Client: The target is RNA polymerase sigma-70 factor, ECF subfamily, possibly just one domain of it.

Target sequence: MYTELTDIELLERIKCDDIPAFEALYHRMWEKLFLFAQSRLKSKADAEDVVQQVFMNIWEQRSVKNITGSLSSYLFTAVRYEVIDQLAAMLKDQQKLVHVEAHILPGFNQTLENLLAKEMDKEISEHIQHMPEQMQRIFRLSREEQLSPKEIAKTLAITEKTVRNQLSIAVSNLRPLVKESLVLLLILHS

Starting binder: SEDEEKEESKQLSEIYKLIEQGDLSSARELTKEALKTADGPVGNILKHLLFVLNVEIMEQENSAFN

Modelled complex:
């Protein structure tokens, strides 16, 4: 049964033009990706289009694309990128209505970078909100107030060892999202 | 003004170059400096970059102690 195959096993079959394997992957991931896209686009139809485009791209590039990490992480990254592309297209349509000379549009890449930064900030904030309450307080003091572990320990009346352990766990949970954000920003800037 | 936007773009490009080179500490310091005067869309990008750089630097420090 295709439902028992791992993501890697499905991808290997998809590389061999196995349409049932592609359909199994699509059905496995569709709802999660759709809900993510809908939260960003606020349109059911647009969210459906984004997810469909991501899966069409996977199928079209199946013979040359090599996904070496988590397929789930790759798919969420691809959806984020497609959301940003749709938002960028909306901005271009607005600029056409104003009749601005195209060669004099500085800062367009910064517009896309800003949209990505806002979307990644929202996702990071959601992950922080699911942390234990004390971990959230320690992490925010470290990031927003720029306090050292020693200063945080004094502020919260706990040991420095506890602060460092909590920060290590928080950082470990956030690092995949943070690395993904850096990669995407570098791609958009270049 | 046009000169301010050009300077902000140069700072952002330099920050990205430092990140690509792996010099996250220098990137973080330049990001902090750029934030003193930046606002709007560039300011939002820089605030995000500062957060992301702090997380990556903290992870590197944790790995060095392990």

Consultant: All structures and outcomes here are computed, with each mutation's effect inferred from a prediction of the interface rather than measured.

Client: In the starting binder, our first parent, Glu20 rests against the target's Leu186, and Met58 against its Leu167 and Val171. How do you rate E20F/M58Y for binding?

Consultant: Neutral, by prediction, so the parent stays. Tyr58 covers the same hydrophobic patch as methionine, Phe20 finds no lasting partner, and the binder's Leu49 loses the target's Leu185. The aromatic rings seem to add little.

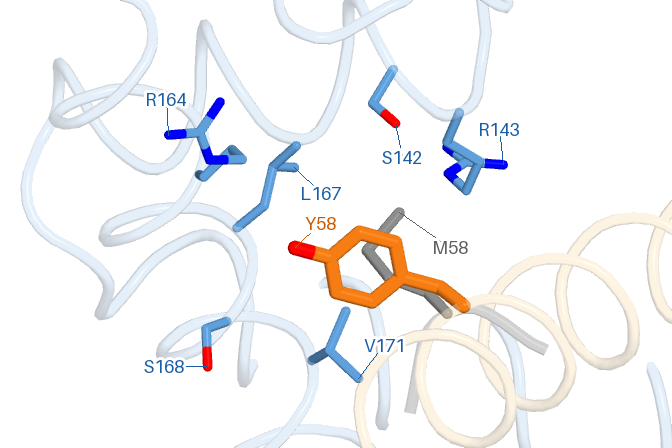
M58Y near the target's Leu167 and Val171, with the old side chain gray, the new one orange and target residues blue. These views use one predicted model apiece and draw its polar contacts as dashes; the text follows the consensus of the predictions, so the two can differ.

Client: The binder's Pro41 lies against the target's Asn114, and Val55 against its Val178. Is predicted binding better after P41T/V55D?

Consultant: No, it's predicted to be worse. The binder sits differently, with Thr41 at the target's Ala117 and Asp55 at its Val171. Placing a carboxylate on a hydrophobic surface is a plausible cost, though either mutation could drive the shift.

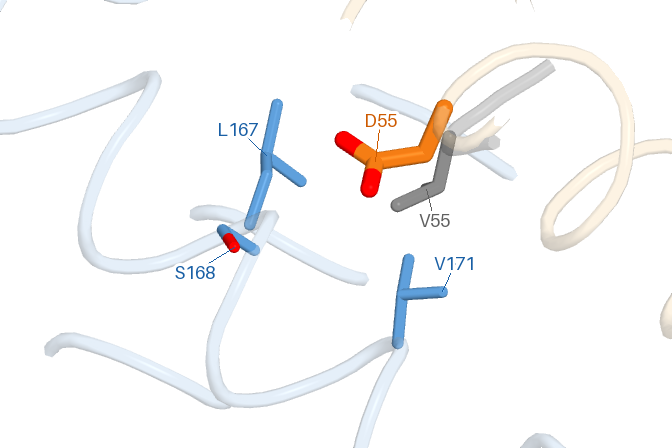
V55D near the target's Leu167, Ser168 and Val171, with the old binder laid onto the new pose.

Client: The binder's Asn44 hydrogen-bonds to the target's Asn114, and Leu49 meets its Leu185. I'm curious whether N44Q/L49M is expected to hold the target more firmly than the parent does.

Consultant: Less firmly, in the model. Gln44 trades its hydrogen bond for contact with the target's Lys118, and Met49 only grazes Leu182 and Leu185. The binder's Tyr16 also loses its hydrogen bond to Glu113. New contacts, from the Pro41 backbone to the target's Asn114 and from Glu56 to its Leu182, apparently don't compensate.

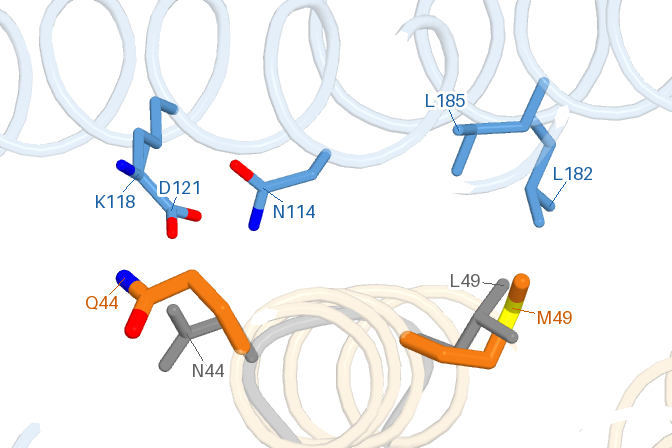
N44Q/L49M among the target's Asn114, Lys118, Leu182 and Leu185.

Client: The binder's Leu12 skims the target's Gln110 and Glu113, while Asn54 leans on its Arg143. Would L12H/N54T hurt the modelled grip?

Consultant: Yes, predicted binding is much weaker. The pose changes, His12 ends up against the target's Leu186, and Thr54 has no regular partner. Threonine may be too short for Arg143, or histidine may disturb how the binder's first helix sits.

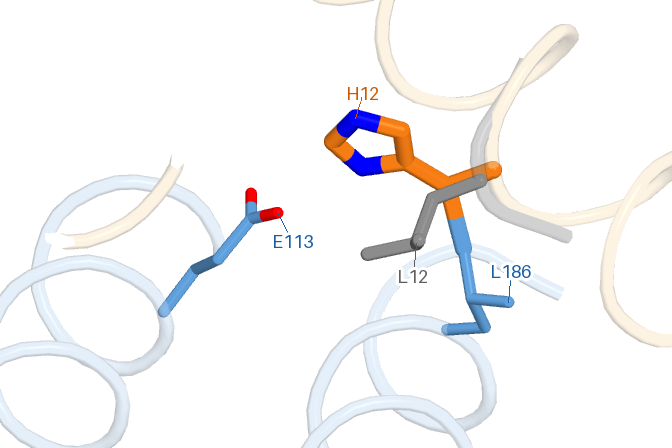
L12H with the target's Glu113 and Leu186, the old binder laid onto the new pose.

Client: Rate L12V/N44F/L50W/E59D. Besides Leu12's light contacts and Asn44's hydrogen bond, this involves Leu50, which has no steady target contact, and Glu59, which touches the target's Val171 and forms a salt bridge with its Arg175.

Consultant: Very harmful, most likely: the model finds no reliable way to place the binder. Phenylalanine can't make Asn44's hydrogen bond, and tryptophan might crowd the binder's own helices, but the cause can't be isolated.

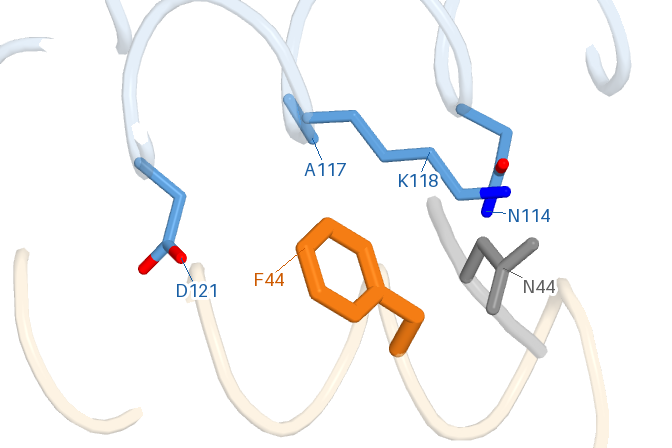
N44F beside the target's Asn114, Ala117, Lys118 and Asp121.

Client: The binder's Pro41 sits on the target's Asn114, and Asn62 just brushes its Ser168. Is computed binding better after P41K/N62L, or not?

Consultant: Better, the prediction says, and this mutant becomes the parent. Lys41 keeps the Asn114 contact and adds a hydrogen bond to the target's Thr111. Leu62 settles against its Arg164, Leu167 and Ser168, plausibly extending the hydrophobic contact begun by the binder's Met58. Either could account for the gain.

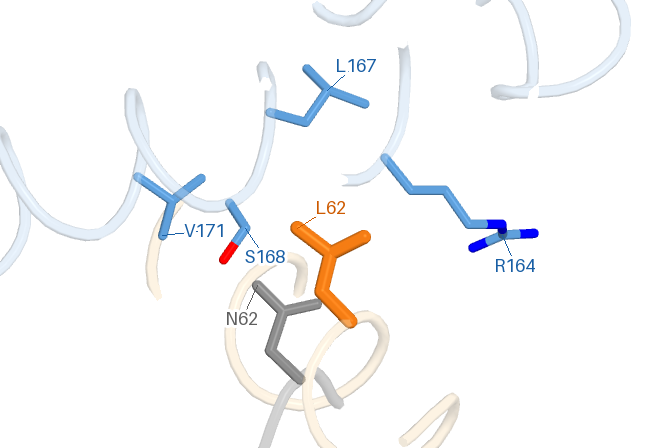
N62L beside the target's Arg164, Leu167, Ser168 and Val171.

Client: Is E20A/K41A expected to leave the target more firmly bound, given that Glu20 touches its Leu186, and Lys41 its Thr111 and Asn114?

Consultant: Just as firmly, by prediction, so the parent stays. Ala41 retains Asn114 without the Thr111 hydrogen bond. Ala20 hardly reaches Leu186, but the binder's Ile19 picks it up. Both long side chains look dispensable, which indirectly suggests that Leu62 supplied the earlier gain.

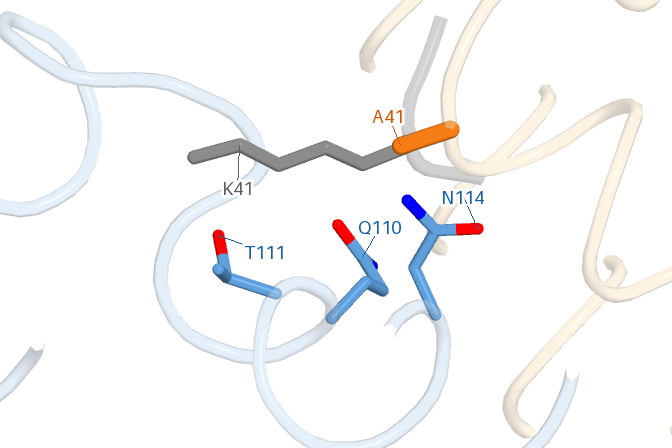
K41A near the target's Gln110, Thr111 and Asn114.

Client: Would K41N/V55M/E56D/E59V weaken the predicted grip? Lys41 bonds to the target's Thr111, Val55 and Glu56 touch its Val178, and Glu56 and Glu59 both pair with its Arg175.

Consultant: Yes, severely, in the prediction, which yields no trustworthy complex. Shortening one glutamate and replacing the other may undermine the hold on Arg175, while methionine may fit poorly in valine's space.

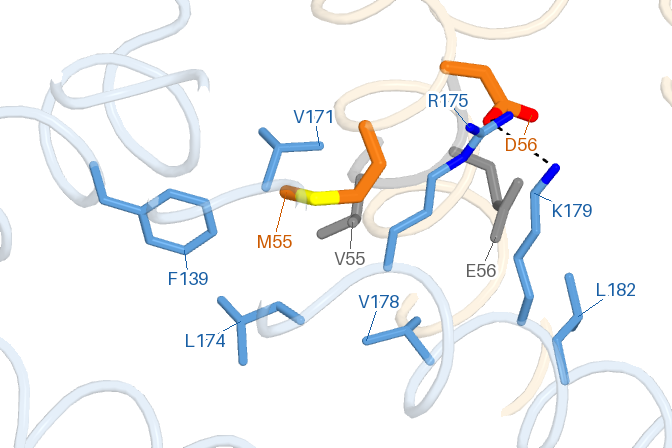
V55M/E56D near the target's Val171, Arg175, Val178 and Lys179.

Client: How do you rate E56R/E59N, which replaces just those glutamates paired with the target's Arg175?

Consultant: Harmful, most likely. In the model, Arg56 lies against the target's Val178 and Leu182, Asn59 touches its Val171, and both salt bridges are gone. This stretch of target carries Arg175 and Lys179, so exchanging negative charge for positive probably works against the binder.

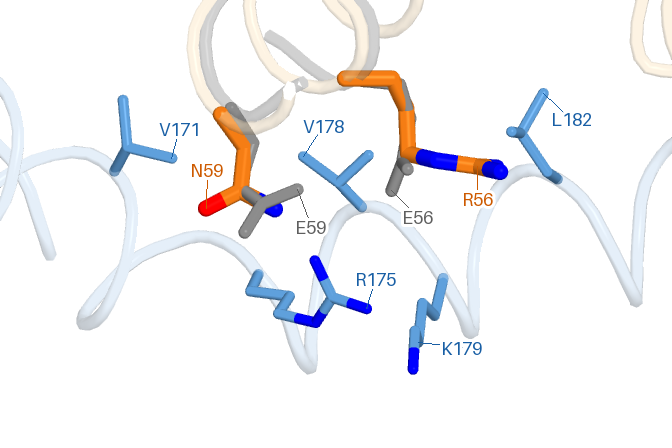
E56R/E59N facing the target's Val171, Arg175, Val178 and Leu182.

Client: The binder's Val52 nestles against the target's Val178 and Leu182, and Glu59 meets its Val171 and Arg175. Is modelled binding better after V52L/E59A?

Consultant: Yes, it's predicted to be better, and both mutations carry forward. Leu52 keeps valine's contacts and also reaches the target's Ser181, perhaps filling the space more completely. Ala59 still touches Arg175. Glu56 loses Val178 but keeps its salt bridge, which may be why the one from position 59 can be spared.

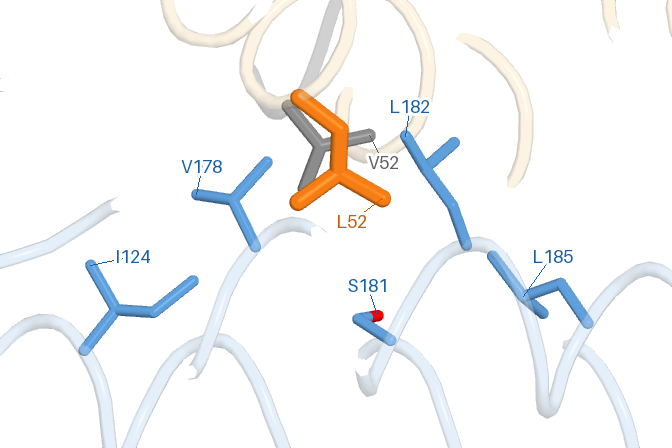
V52L among the target's Val178, Ser181, Leu182 and Leu185.

Client: The binder's Ile19 and the new Leu52 both touch the target's Leu182. I'd like to know whether I19S/L52K is expected to hold more firmly than the parent.

Consultant: Far less firmly, by prediction, with no dependable pose. Serine removes hydrophobic bulk, and lysine brings a charge to the greasy surface of the target's Val178 and Leu182. Both are plausible costs.

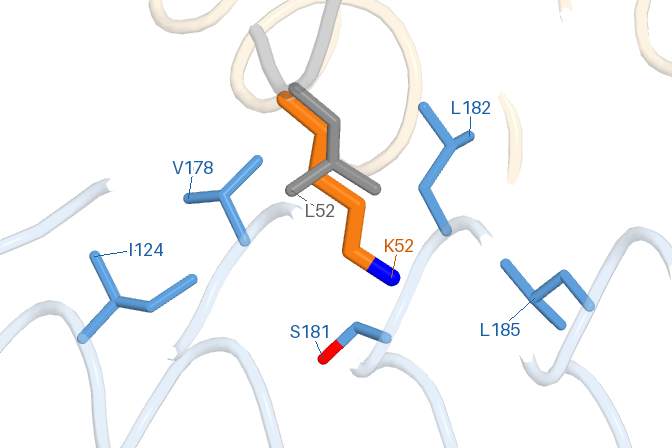
L52K near the target's Val178, Ser181, Leu182 and Leu185.

Client: Would N44Q/I45S/F51Y/E56Q hurt? Asn44 bonds to the target's Asn114, and Ile45 lies along its Gln110, Glu113 and Asn114. Phe51 contacts its Ile124, Phe139 and Arg143, and Glu56 pairs with Arg175.

Consultant: Yes, binding is expected to weaken greatly, and the model can't settle on a placement. Serine offers less surface than isoleucine, tyrosine adds a hydroxyl at a largely hydrophobic site, and Gln56 lacks the charge for a salt bridge. Any of these might matter.

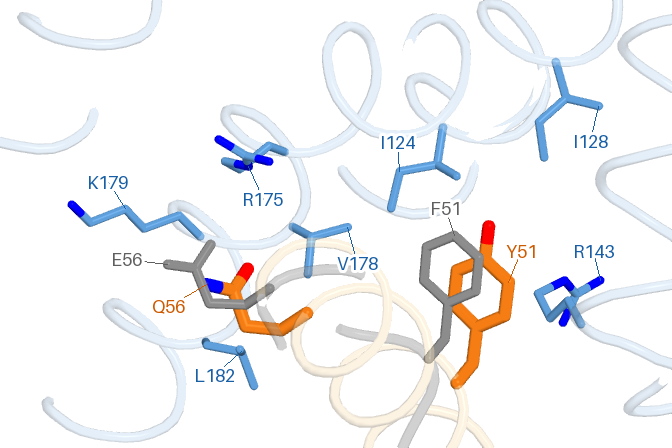
F51Y/E56Q with the target's Ile124, Arg143, Arg175 and Val178.

Client: Rate L12A/K41E/I45V/F51Y. Leu12 skirts the target's Gln110, Glu113 and His189, Lys41 and Ile45 flank its Asn114, and Phe51 meets its Ile124, Phe139 and Arg143.

Consultant: Very harmful, most likely, as no convincing complex is predicted. Like the previous mutant, this one shrinks Ile45 and introduces Tyr51, which casts suspicion on both without separating them. Glu41 could also be repelled by the target's Glu113.

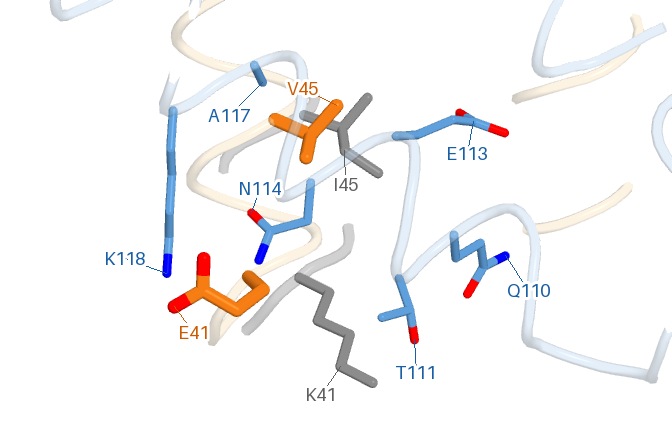
I45V/K41E near the target's Gln110, Thr111, Glu113 and Asn114, with the mutant laid onto the parent's pose.

Client: The binder's Glu5 and Arg28 have no regular target partners, Ser13 hydrogen-bonds to the target's His189, and Ser63 grazes its Arg175. Is predicted binding better after E5K/S13D/R28Y/S63E?

Consultant: Better, according to the model, so this is the new parent. Asp13 keeps the His189 hydrogen bond, and Glu63 forms a salt bridge with Arg175, joining Glu56. Lys5 and Tyr28 make no steady target contact. The new bridge is an appealing explanation, though this mutant doesn't isolate it.

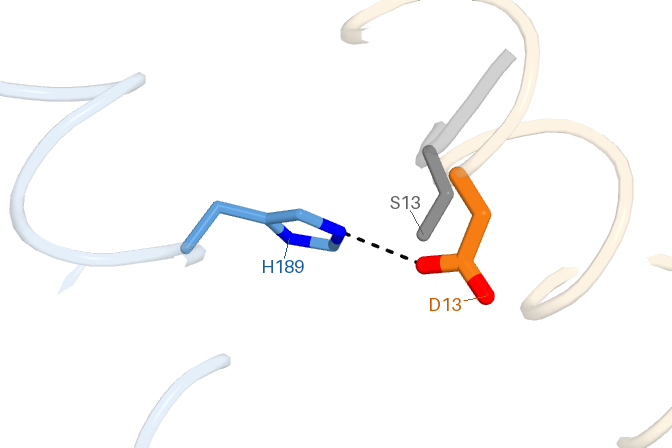
S13D beside the target's His189.

Client: Is L12M/D13V/V42I/L49W predicted to bind more firmly? Leu12 and Val42 lightly touch the target around Gln110, Asp13 bonds to its His189, and Leu49 rests on its Leu185.

Consultant: No, much less firmly in the prediction, which offers no credible binding mode. Valine's side chain can't hydrogen-bond to His189, and tryptophan may be too large for the space at Leu185. These are guesses, with so much changing at once.

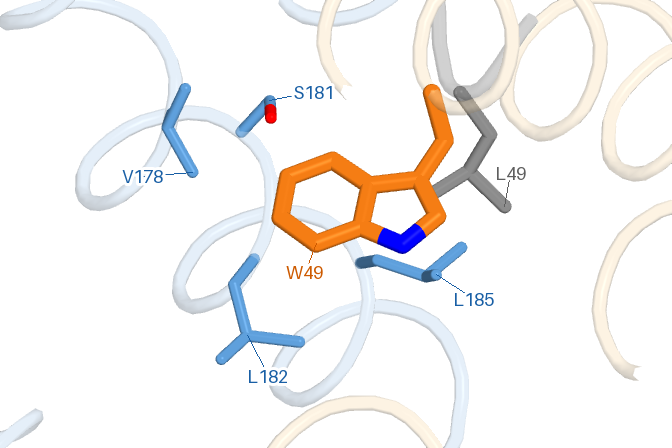
L49W near the target's Val178, Ser181, Leu182 and Leu185.

Client: The binder's Leu52 meets the target's Val178, Ser181 and Leu182, and Glu56 pairs with its Arg175. Would L52I/E56D hurt the modelled grip?

Consultant: Yes, predicted binding is weaker. Yet Ile52 touches the same residues and Asp56 keeps the salt bridge, so the contacts don't explain it. Isoleucine's different branching or aspartate's shorter reach might make the fit less comfortable.

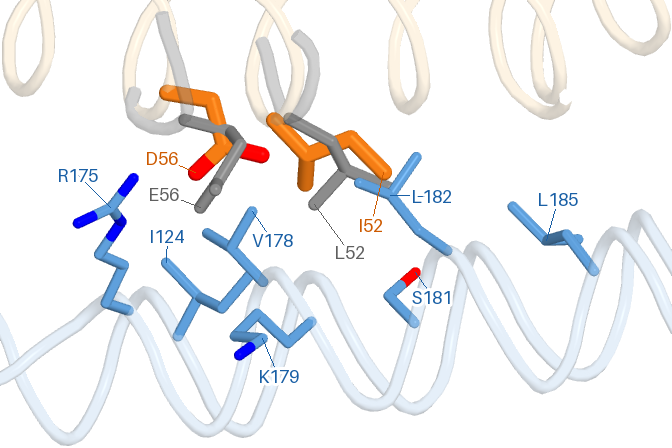
L52I/E56D with the target's Arg175, Val178, Ser181 and Leu182.

Client: The binder's Glu56 and Glu63 each form a salt bridge with the target's Arg175. How do you rate E56D/E63S?

Consultant: Harmful, by prediction. Ser63 loses hold of the target, even as Asp56 pairs with both Arg175 and Lys179 and the binder's Met58 gains the target's Arg143. That fits a useful role for Glu63, but Asp56 also appears in the previous weaker mutant and may share the blame.

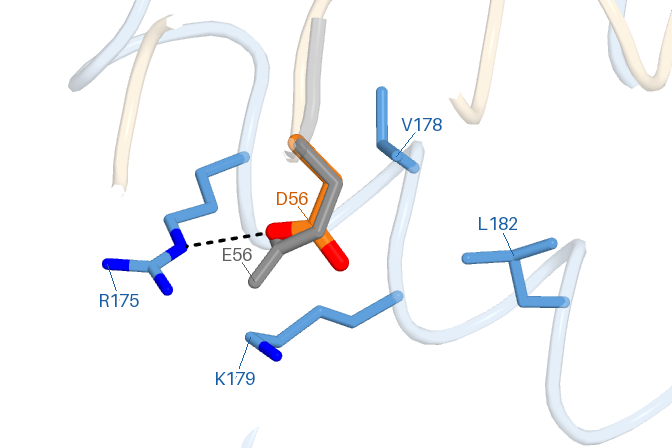
E56D facing the target's Arg175, Val178, Lys179 and Leu182.

Client: The binder's His48 lies against the target's Ala117, Met120 and Asp121, hydrogen-bonding to Asp121 and Ser181. Lys41 bonds to its Thr111, Glu56 pairs with Arg175, and Met58 covers Leu167 and Val171. Is computed binding better after K41H/H48Y/E56F/M58K?

Consultant: No, it's predicted to be far worse. Tyr48 and Phe56 touch more of the target, but the Asp121 hydrogen bond and position 56's salt bridge vanish. His41 moves to the target's Gln110, and Lys58 leaves the hydrophobic patch. The binder's Leu49 and Asn54 lose their partners too, although Phe51 and Leu62 gain contacts. Extra bulk apparently can't replace well-matched chemistry.

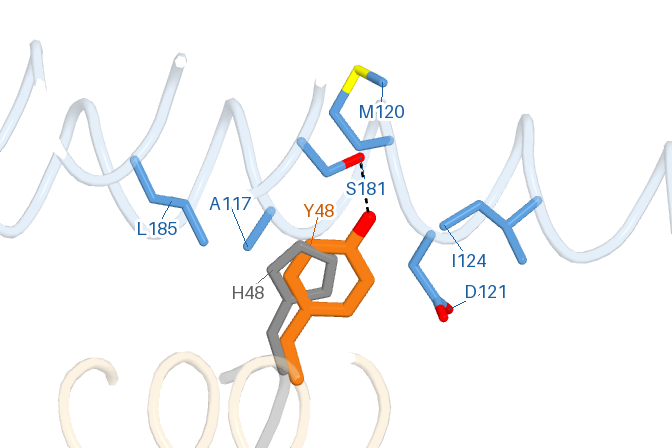
H48Y among the target's Ala117, Met120, Asp121, Ile124, Ser181 and Leu185.

Client: Which design comes out best overall?

Consultant: The one carrying E5K/S13D/R28Y/P41K/V52L/E59A/N62L/S63E. It's predicted to bind far better than the starting design, with a confidently modelled interface.

Final sequence: SEDEKKEESKQLDEIYKLIEQGDLSSAYELTKEALKTADGKVGNILKHLLFLLNVEIMAQELEAFN

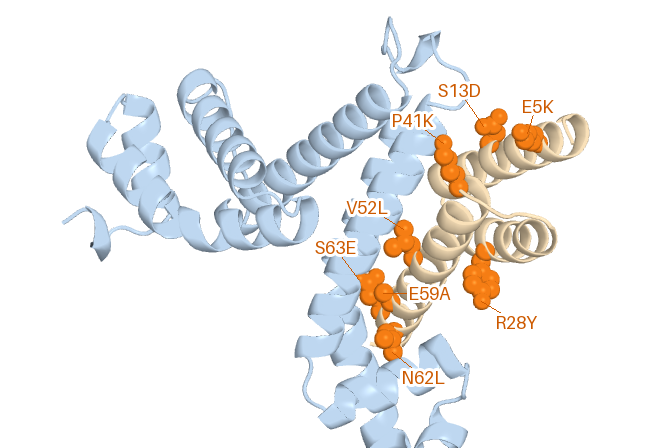
The final complex, with the target pale blue, the binder pale orange and side chains that differ from the start as orange spheres.

Client: What does this target want from a binder?

Consultant: The predictions favor a hydrophobic stripe along the binder's third helix: Ile45 beside the target's Gln110, Glu113 and Asn114, Leu49 on its Leu185, Phe51 on Ile124 and Phe139, Leu52 and Val55 around Val178, and Met58 and Leu62 around Val171. From the first helix, Tyr16 and Ile19 cover the target's surface from Leu182 to Leu186.

They also favor matched polar partners, especially glutamates at binder positions 56 and 63 for the target's Arg175. The best design keeps hydrogen bonds from His48 to the target's Asp121 and Ser181, Asn44 to its Asn114, Asn54 to Arg143, Tyr16 to Glu113 and Asp13 to His189. Binder positions 20, 41 and 59 appear to tolerate alanine.

The predictions argue against charges at 52, 55 or 58, shrinking Ile19 or Ile45, extra bulk at 48, 49 or 51, and shortening Glu56 or removing its negative charge. Every mutant combines mutations, so these preferences are inferred from patterns rather than established one position at a time.